Designing a minibinder for ribonuclease VapC

Target, bacterial ribonuclease VapC: MIVADSNLIAYLLIPGDKSALADEVLLKDADWAVPLICRSEIRNILTLYMRHEGMSLAQARRTMEQAEVLWSSREFAVPSNDVLELTFHHNITAYDGEFVVLAKQLGVPFVTFDKPVRKAFPTLAITAEVFLNP

Starting binder, 76 residues: MSRRDRAISRREAIEEIAELKEAVAAVYEFYSSRIRRSGLSEGEKEKQIEILRELLRKVLDRQLKRILRRYRRALQ

Here is the predicted structure of the unmutated complex.
Amino acid sequence: MIVADSNLIAYLLIPGDKSALADEVLLKDADWAVPLICRSEIRNILTLYMRHEGMSLAQARRTMEQAEVLWSSREFAVPSNDVLELTFHHNITAYDGEFVVLAKQLGVPFVTFDKPVRKAFPTLAITAEVFLNP
Amino acid sequence: MSRRDRAISRREAIEEIAELKEAVAAVYEFYSSRIRRSGLSEGEKEKQIEILRELLRKVLDRQLKRILRRYRRALQ
């Protein structure tokens, strides 16, 4: 099991140059967990695709539905106090804190491209490339 | 060894994943549109959509395990 960041999910579901990388992560470990904030982050990513990349509303709806299937039974709430304690001690956003708290709670890697998070949690938060070639 | 158990290349595995993602999306669209157009209450519609997602996630898991087993066989 891994905790997947929103960009990794977007790479999996939106055809592009990093889709093959996301497919390899899925082949290695198909069990992707996400925090509740991931849903809002995917909506924001799709909004930017509609505004700047020519994605239609129909395409955005289809991609959102695929994401909702992907994390079905794998979407978790995290305790607010754990997120607040984490962000009190580390210079990361509360949004990123939800992913980190979930990964700690489940005892699994957080696969992410976010540099501030990987700097703050260098063992827990790793890139897709590091996950594939440990 | 059966035809379904044949080893596959990395390229073939990626193609099968792409086809699987499209198939799951198509099945979701078909059943979710019928649920949304039904005479069910909004609460029951949401319940049936969640059941659909869970069922499709199980199908996804099963098919990914089959693809992975065939790909791992090619690596042996």

Two binder helices face a mostly helical site on the target. It combines acidic residues (Asp23, Glu24, Glu65, Glu68), nonpolar ones (Leu26, Leu27, Ala30, Val69, Leu70) and a loop from Ser72 to Arg74. All structures and outcomes here are computed, and none is confirmed by experiment. Every swap is made in the binder, and each variant is compared with the current lead, initially the starting design.

1. Is Arg57Gln bad news for binding? Yes, predicted binding suffers. Arg57, on the second helix, hydrogen-bonds to the backbone of target Ala30 and Leu70 and rests against Leu70, Ser72 and the like-charged Arg74. The glutamine variant cannot be placed reliably, perhaps because the shorter side chain fails to span these partners.

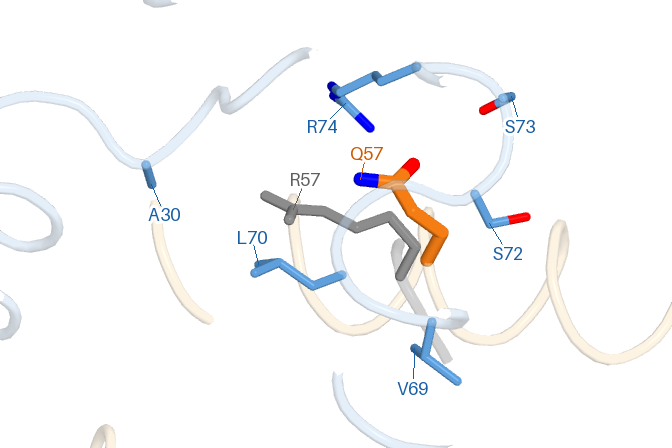
Arg57Gln near target Ala30, Leu70, Ser72 and Arg74, with the old side chain gray, the new one orange and target residues blue. In every panel, a dashed line is a polar contact in that particular model; the discussion ignores those that don't recur across predictions.

2. Does Ile14Thr leave affinity intact? No, computed affinity drops. Ile14, on the first helix, only grazes target Asp23, and with threonine the binder's position becomes uncertain. A smaller, more polar side chain may offer too little surface to pack.

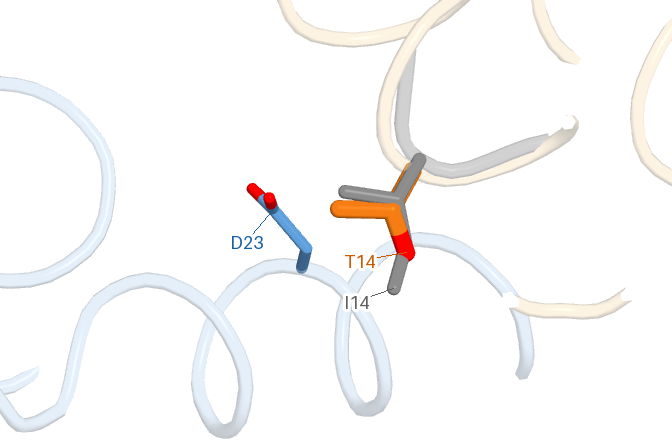
Ile14Thr beside target Asp23.

3. Is Ala13Phe favourable or unfavourable? Strongly unfavourable, by prediction. Ala13, also on the first helix, lies at the edge of contact with target Leu27. No dependable complex emerges with phenylalanine, suggesting too little room for a ring.

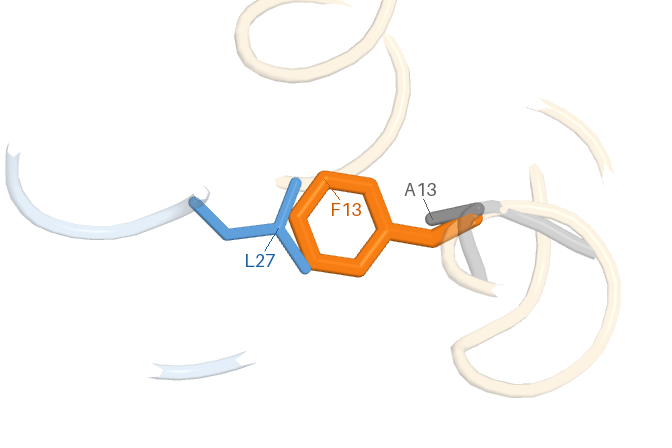
Ala13Phe near target Leu27, with the variant laid onto the earlier design's pose.

4. Does binding rise after Leu64Tyr and Leu68Trp together? No, it is predicted to fall. On the second helix, Leu64 sits against target Leu26 and Ala30, and Leu68 against Leu27. The variant has no well-defined placement. Two bulky aromatics may crowd this patch, though neither can be blamed individually.

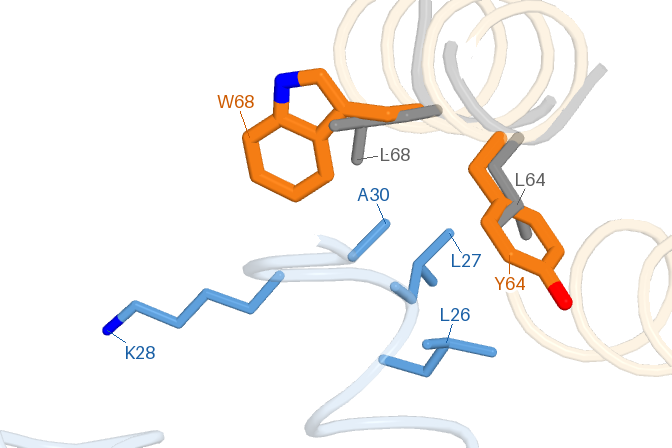
Leu64Tyr and Leu68Trp near target Leu26, Leu27, Lys28 and Ala30.

5. Does Glu50Lys spell trouble for binding? No, the modelled effect is about neutral. Glu50, on the second helix, just brushes target Ser72, and lysine finds no lasting partner. So marginal a contact apparently tolerates a charge reversal. The starting design remains the current lead.

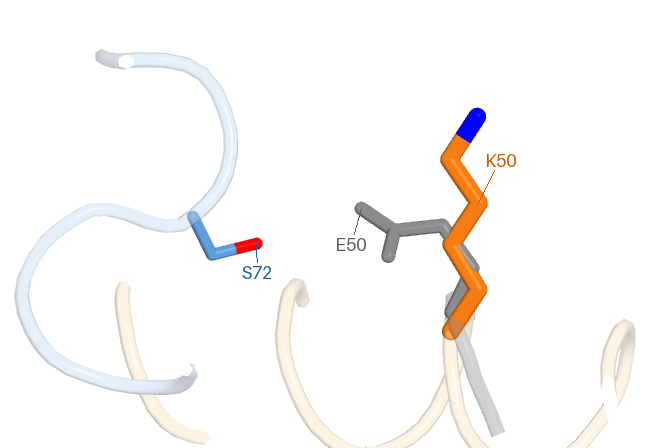
Glu50Lys near target Ser72.

6. Does affinity survive Arg57Lys intact? No, predicted affinity drops sharply. Lysine keeps the positive charge, yet the model cannot settle on a complex. Since glutamine also loses, the position probably depends on arginine's reach and its flat guanidinium group, which can donate hydrogen bonds to the target backbone in several directions.

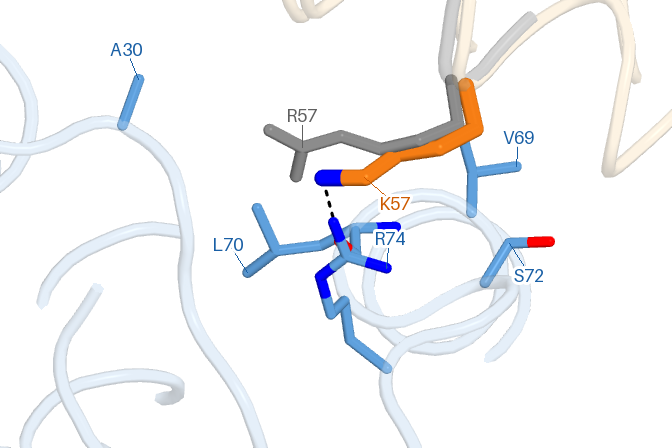
Arg57Lys near target Ala30, Leu70, Ser72 and Arg74.

7. Is Ile14Leu favourable or unfavourable for binding? Favourable, in the prediction. Where isoleucine only skims target Asp23, leucine packs against it. Leucine branches farther from the backbone than isoleucine or threonine and suits helices better, which may explain the closer fit. This variant becomes the current lead.

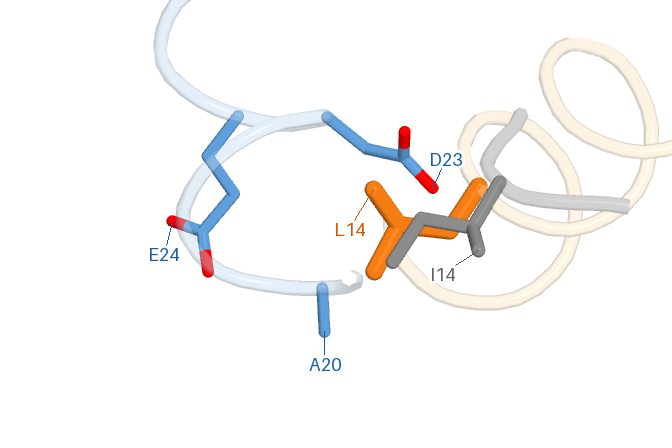
Ile14Leu near target Ala20, Asp23 and Glu24.

8. Does binding rise after Ala13Met? No, computed binding falls steeply. Alanine's light touch on target Leu27 gives way to a complex too uncertain to read. Flexible methionine shares the fate of rigid phenylalanine, so size is the likely problem.

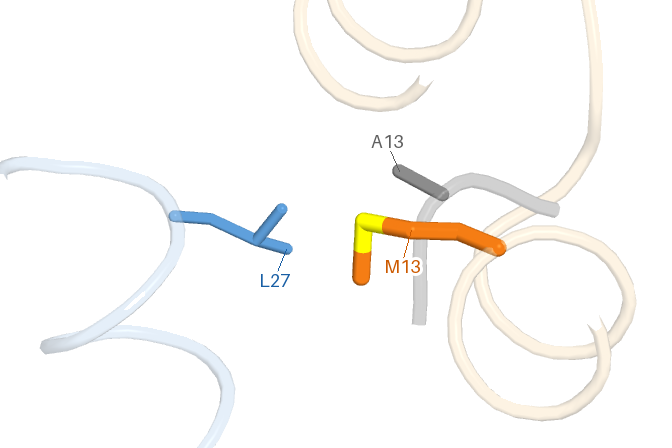
Ala13Met beside target Leu27.

9. Are Ala25Lys and Arg53Phe together bad news? Yes, binding is expected to suffer. On the first helix, Lys25 contacts target Gln66 as alanine does. On the second, Phe53 still lies against target Glu68 and Val69 but cannot form arginine's salt bridge to Glu68. Binder Leu56 also replaces Tyr28 against Val69. The missing bridge is a plausible cause, although this pair cannot isolate it.

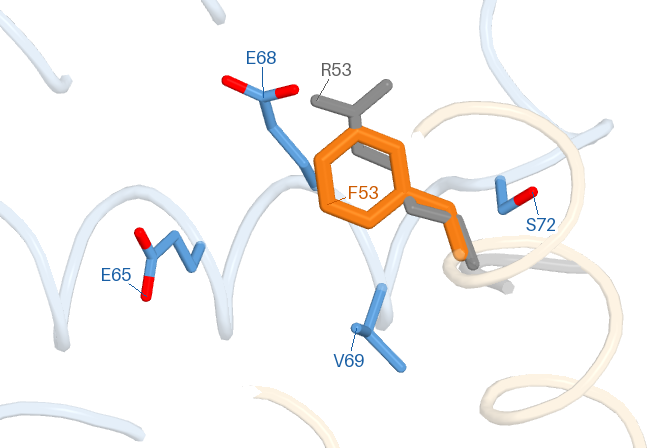
Arg53Phe, one of the two swaps, near target Glu65, Glu68, Val69 and Ser72.

10. Does Leu68His leave affinity intact? Predicted affinity actually increases. Both side chains rest on target Leu27, so the contacts do not explain the gain. A compact, polar ring may simply suit this spot near the binder's end. The swap joins Leu14 in the current lead.

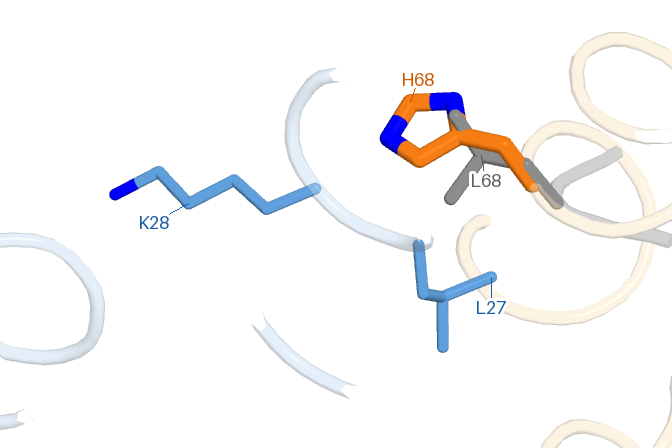
Leu68His near target Leu27 and Lys28.

11. Are Ile17Val and Arg53Lys together favourable or unfavourable? Neither; the computed effect looks neutral. On the first helix, the shorter Val17 keeps isoleucine's contact with target Asp23 but loses Leu27, which binder Ile67 now reaches. Lys53 preserves the salt bridge to target Glu68 and adds contact with Val69. The swaps may be harmless or may offset each other, and neither is kept.

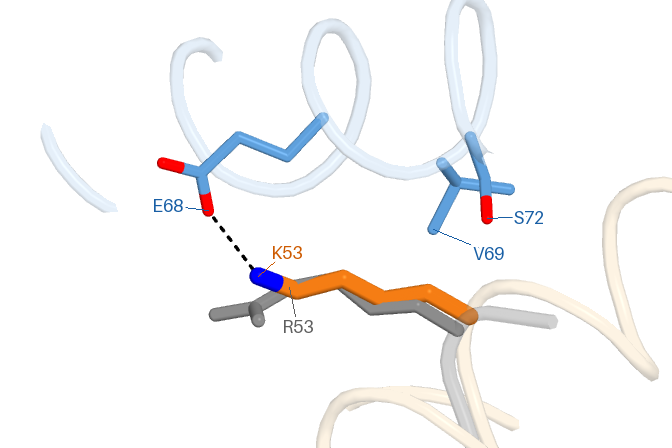
Arg53Lys, one of the two swaps, near target Glu68, Val69 and Ser72.

12. Does binding rise after Arg53Phe alone? No, modelled binding falls a long way. The ring lies against target Glu68 and Val69, but the salt bridge is gone. Binder His68 also trades its packing on target Leu27 for a hydrogen bond to that residue's backbone. Given the neutral variant containing Lys53, positive charge opposite Glu68 seems to be what matters.

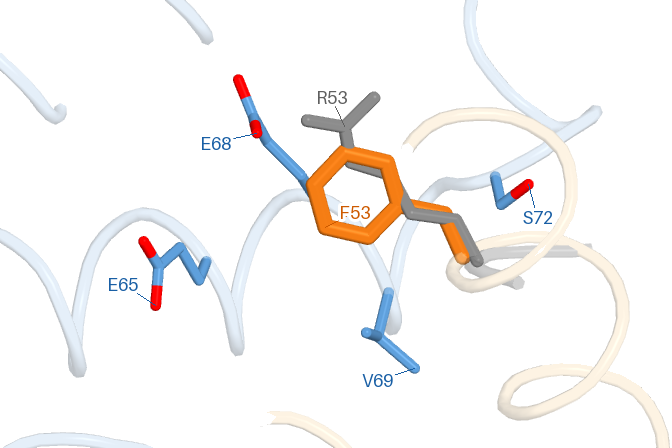
Arg53Phe near target Glu65, Glu68, Val69 and Ser72.

13. Do Arg10Lys and Asp61Val together spell trouble? No, predicted binding rises. On the first helix, Lys10 retains the salt bridge to target Glu24 and also packs against it. On the second, Val61 gives up aspartate's bridge to target Arg74 for nonpolar contact with Ala30. Binder Arg57 exchanges its hydrogen bond to Ala30 for a salt bridge to target Asp31, while binder Glu50 and Glu54 gain hydrogen bonds to Ser72. The credit cannot be divided, and both swaps enter the current lead.

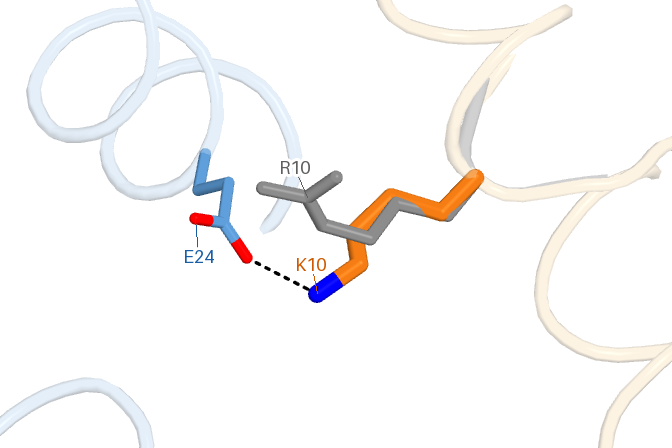
Arg10Lys, one of the two swaps, beside target Glu24.

14. Is affinity intact after Leu64Ala? More than intact: computed affinity increases. Leucine presses on target Leu26 and Ala30, whereas alanine only brushes these and Leu27. Binder Ala13, Lys21 and Arg57 gain packing on target Leu27, Leu26 and Leu70 respectively, though Glu50 loses its bond to Ser72. Less bulk may let the helices settle closer, consistent with the loss for the variant containing Tyr64. Ala64 is carried forward.

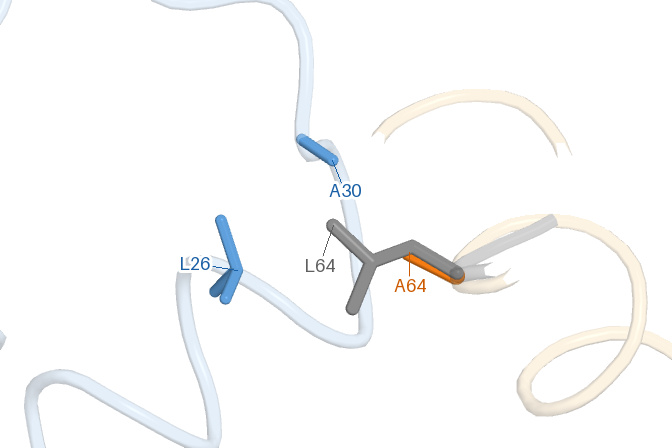
Leu64Ala near target Leu26 and Ala30.

15. Is Ala25Asn favourable or unfavourable? Neither; it is predicted to be about neutral. Asparagine meets target Gln66 as alanine does, and its amide apparently adds little. Binder Glu50 regains its hydrogen bond to target Ser72 without evident benefit. The current lead stands.

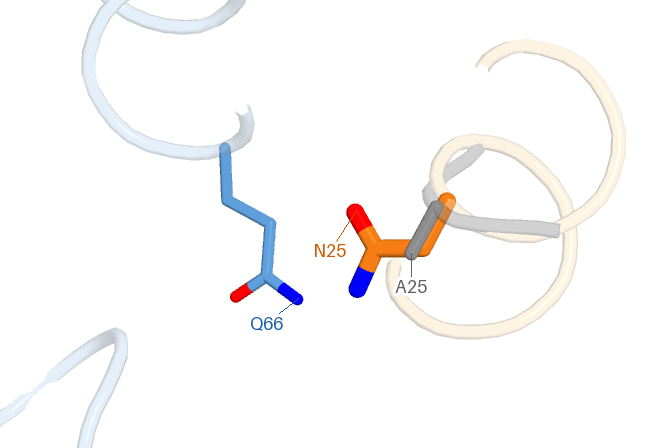
Ala25Asn beside target Gln66.

16. Does binding rise after Ala18Arg? No, modelled binding stays roughly flat. Neither residue at this first-helix position makes a consistent contact with the target, so the added charge probably goes unused. Binder Glu50 again bonds to target Ser72, and the swap is not kept.

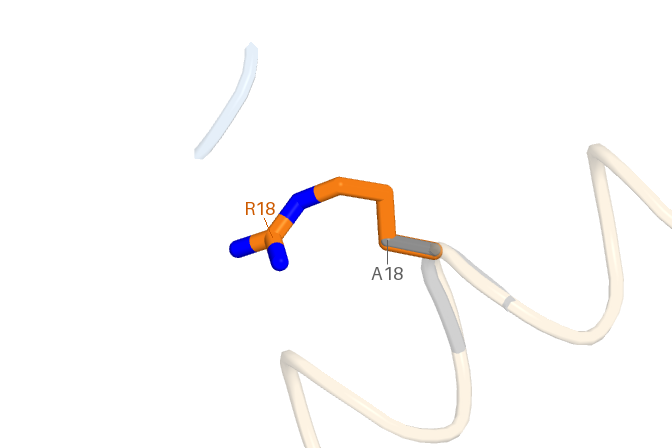
Ala18Arg, with no target residue close enough to be drawn.

The best design overall is variant 14, carrying Arg10Lys, Ile14Leu, Asp61Val, Leu64Ala and Leu68His. It is predicted to bind far better than the starting design, and its interface is modelled with confidence.

Final binder: MSRRDRAISKREALEEIAELKEAVAAVYEFYSSRIRRSGLSEGEKEKQIEILRELLRKVLVRQAKRIHRRYRRALQ

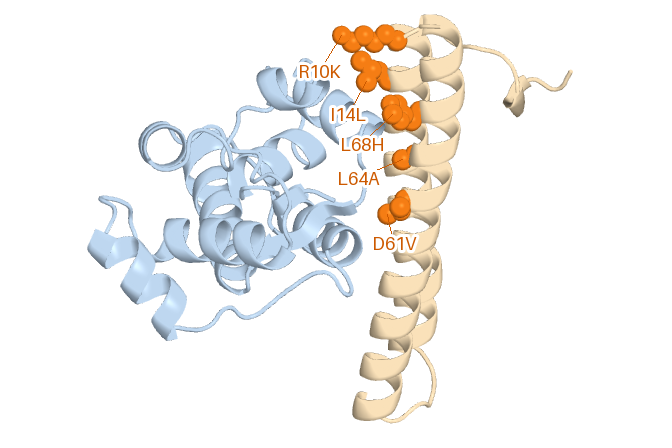
The whole final complex, with the target pale blue, the binder pale orange and side chains that differ from the start as orange spheres.

Against this target, the predictions favour positive binder side chains opposite the acidic residues. Arg57, reaching target Asp31 and the Ser72 loop, appears to need arginine specifically. Position 53 wants a positive charge for target Glu68. Binder Lys10, Lys21 and Arg36 pair with target Glu24, Asp23 and Glu65, while binder Glu29 answers target Arg62, although the separate worth of these bridges is untested.

Around target Asp23, Leu26, Leu27 and Ala30, the predictions favour a close fit with modest bulk: alanine at binder positions 13 and 64, leucine at 14 and histidine at 68, with Ile17 and Val61 adding nonpolar contact. Positions 18, 25 and 50 appear more forgiving. They argue against large side chains at 13, threonine at 14, paired bulky aromatics at 64 and 68, phenylalanine at 53, and glutamine or lysine at 57.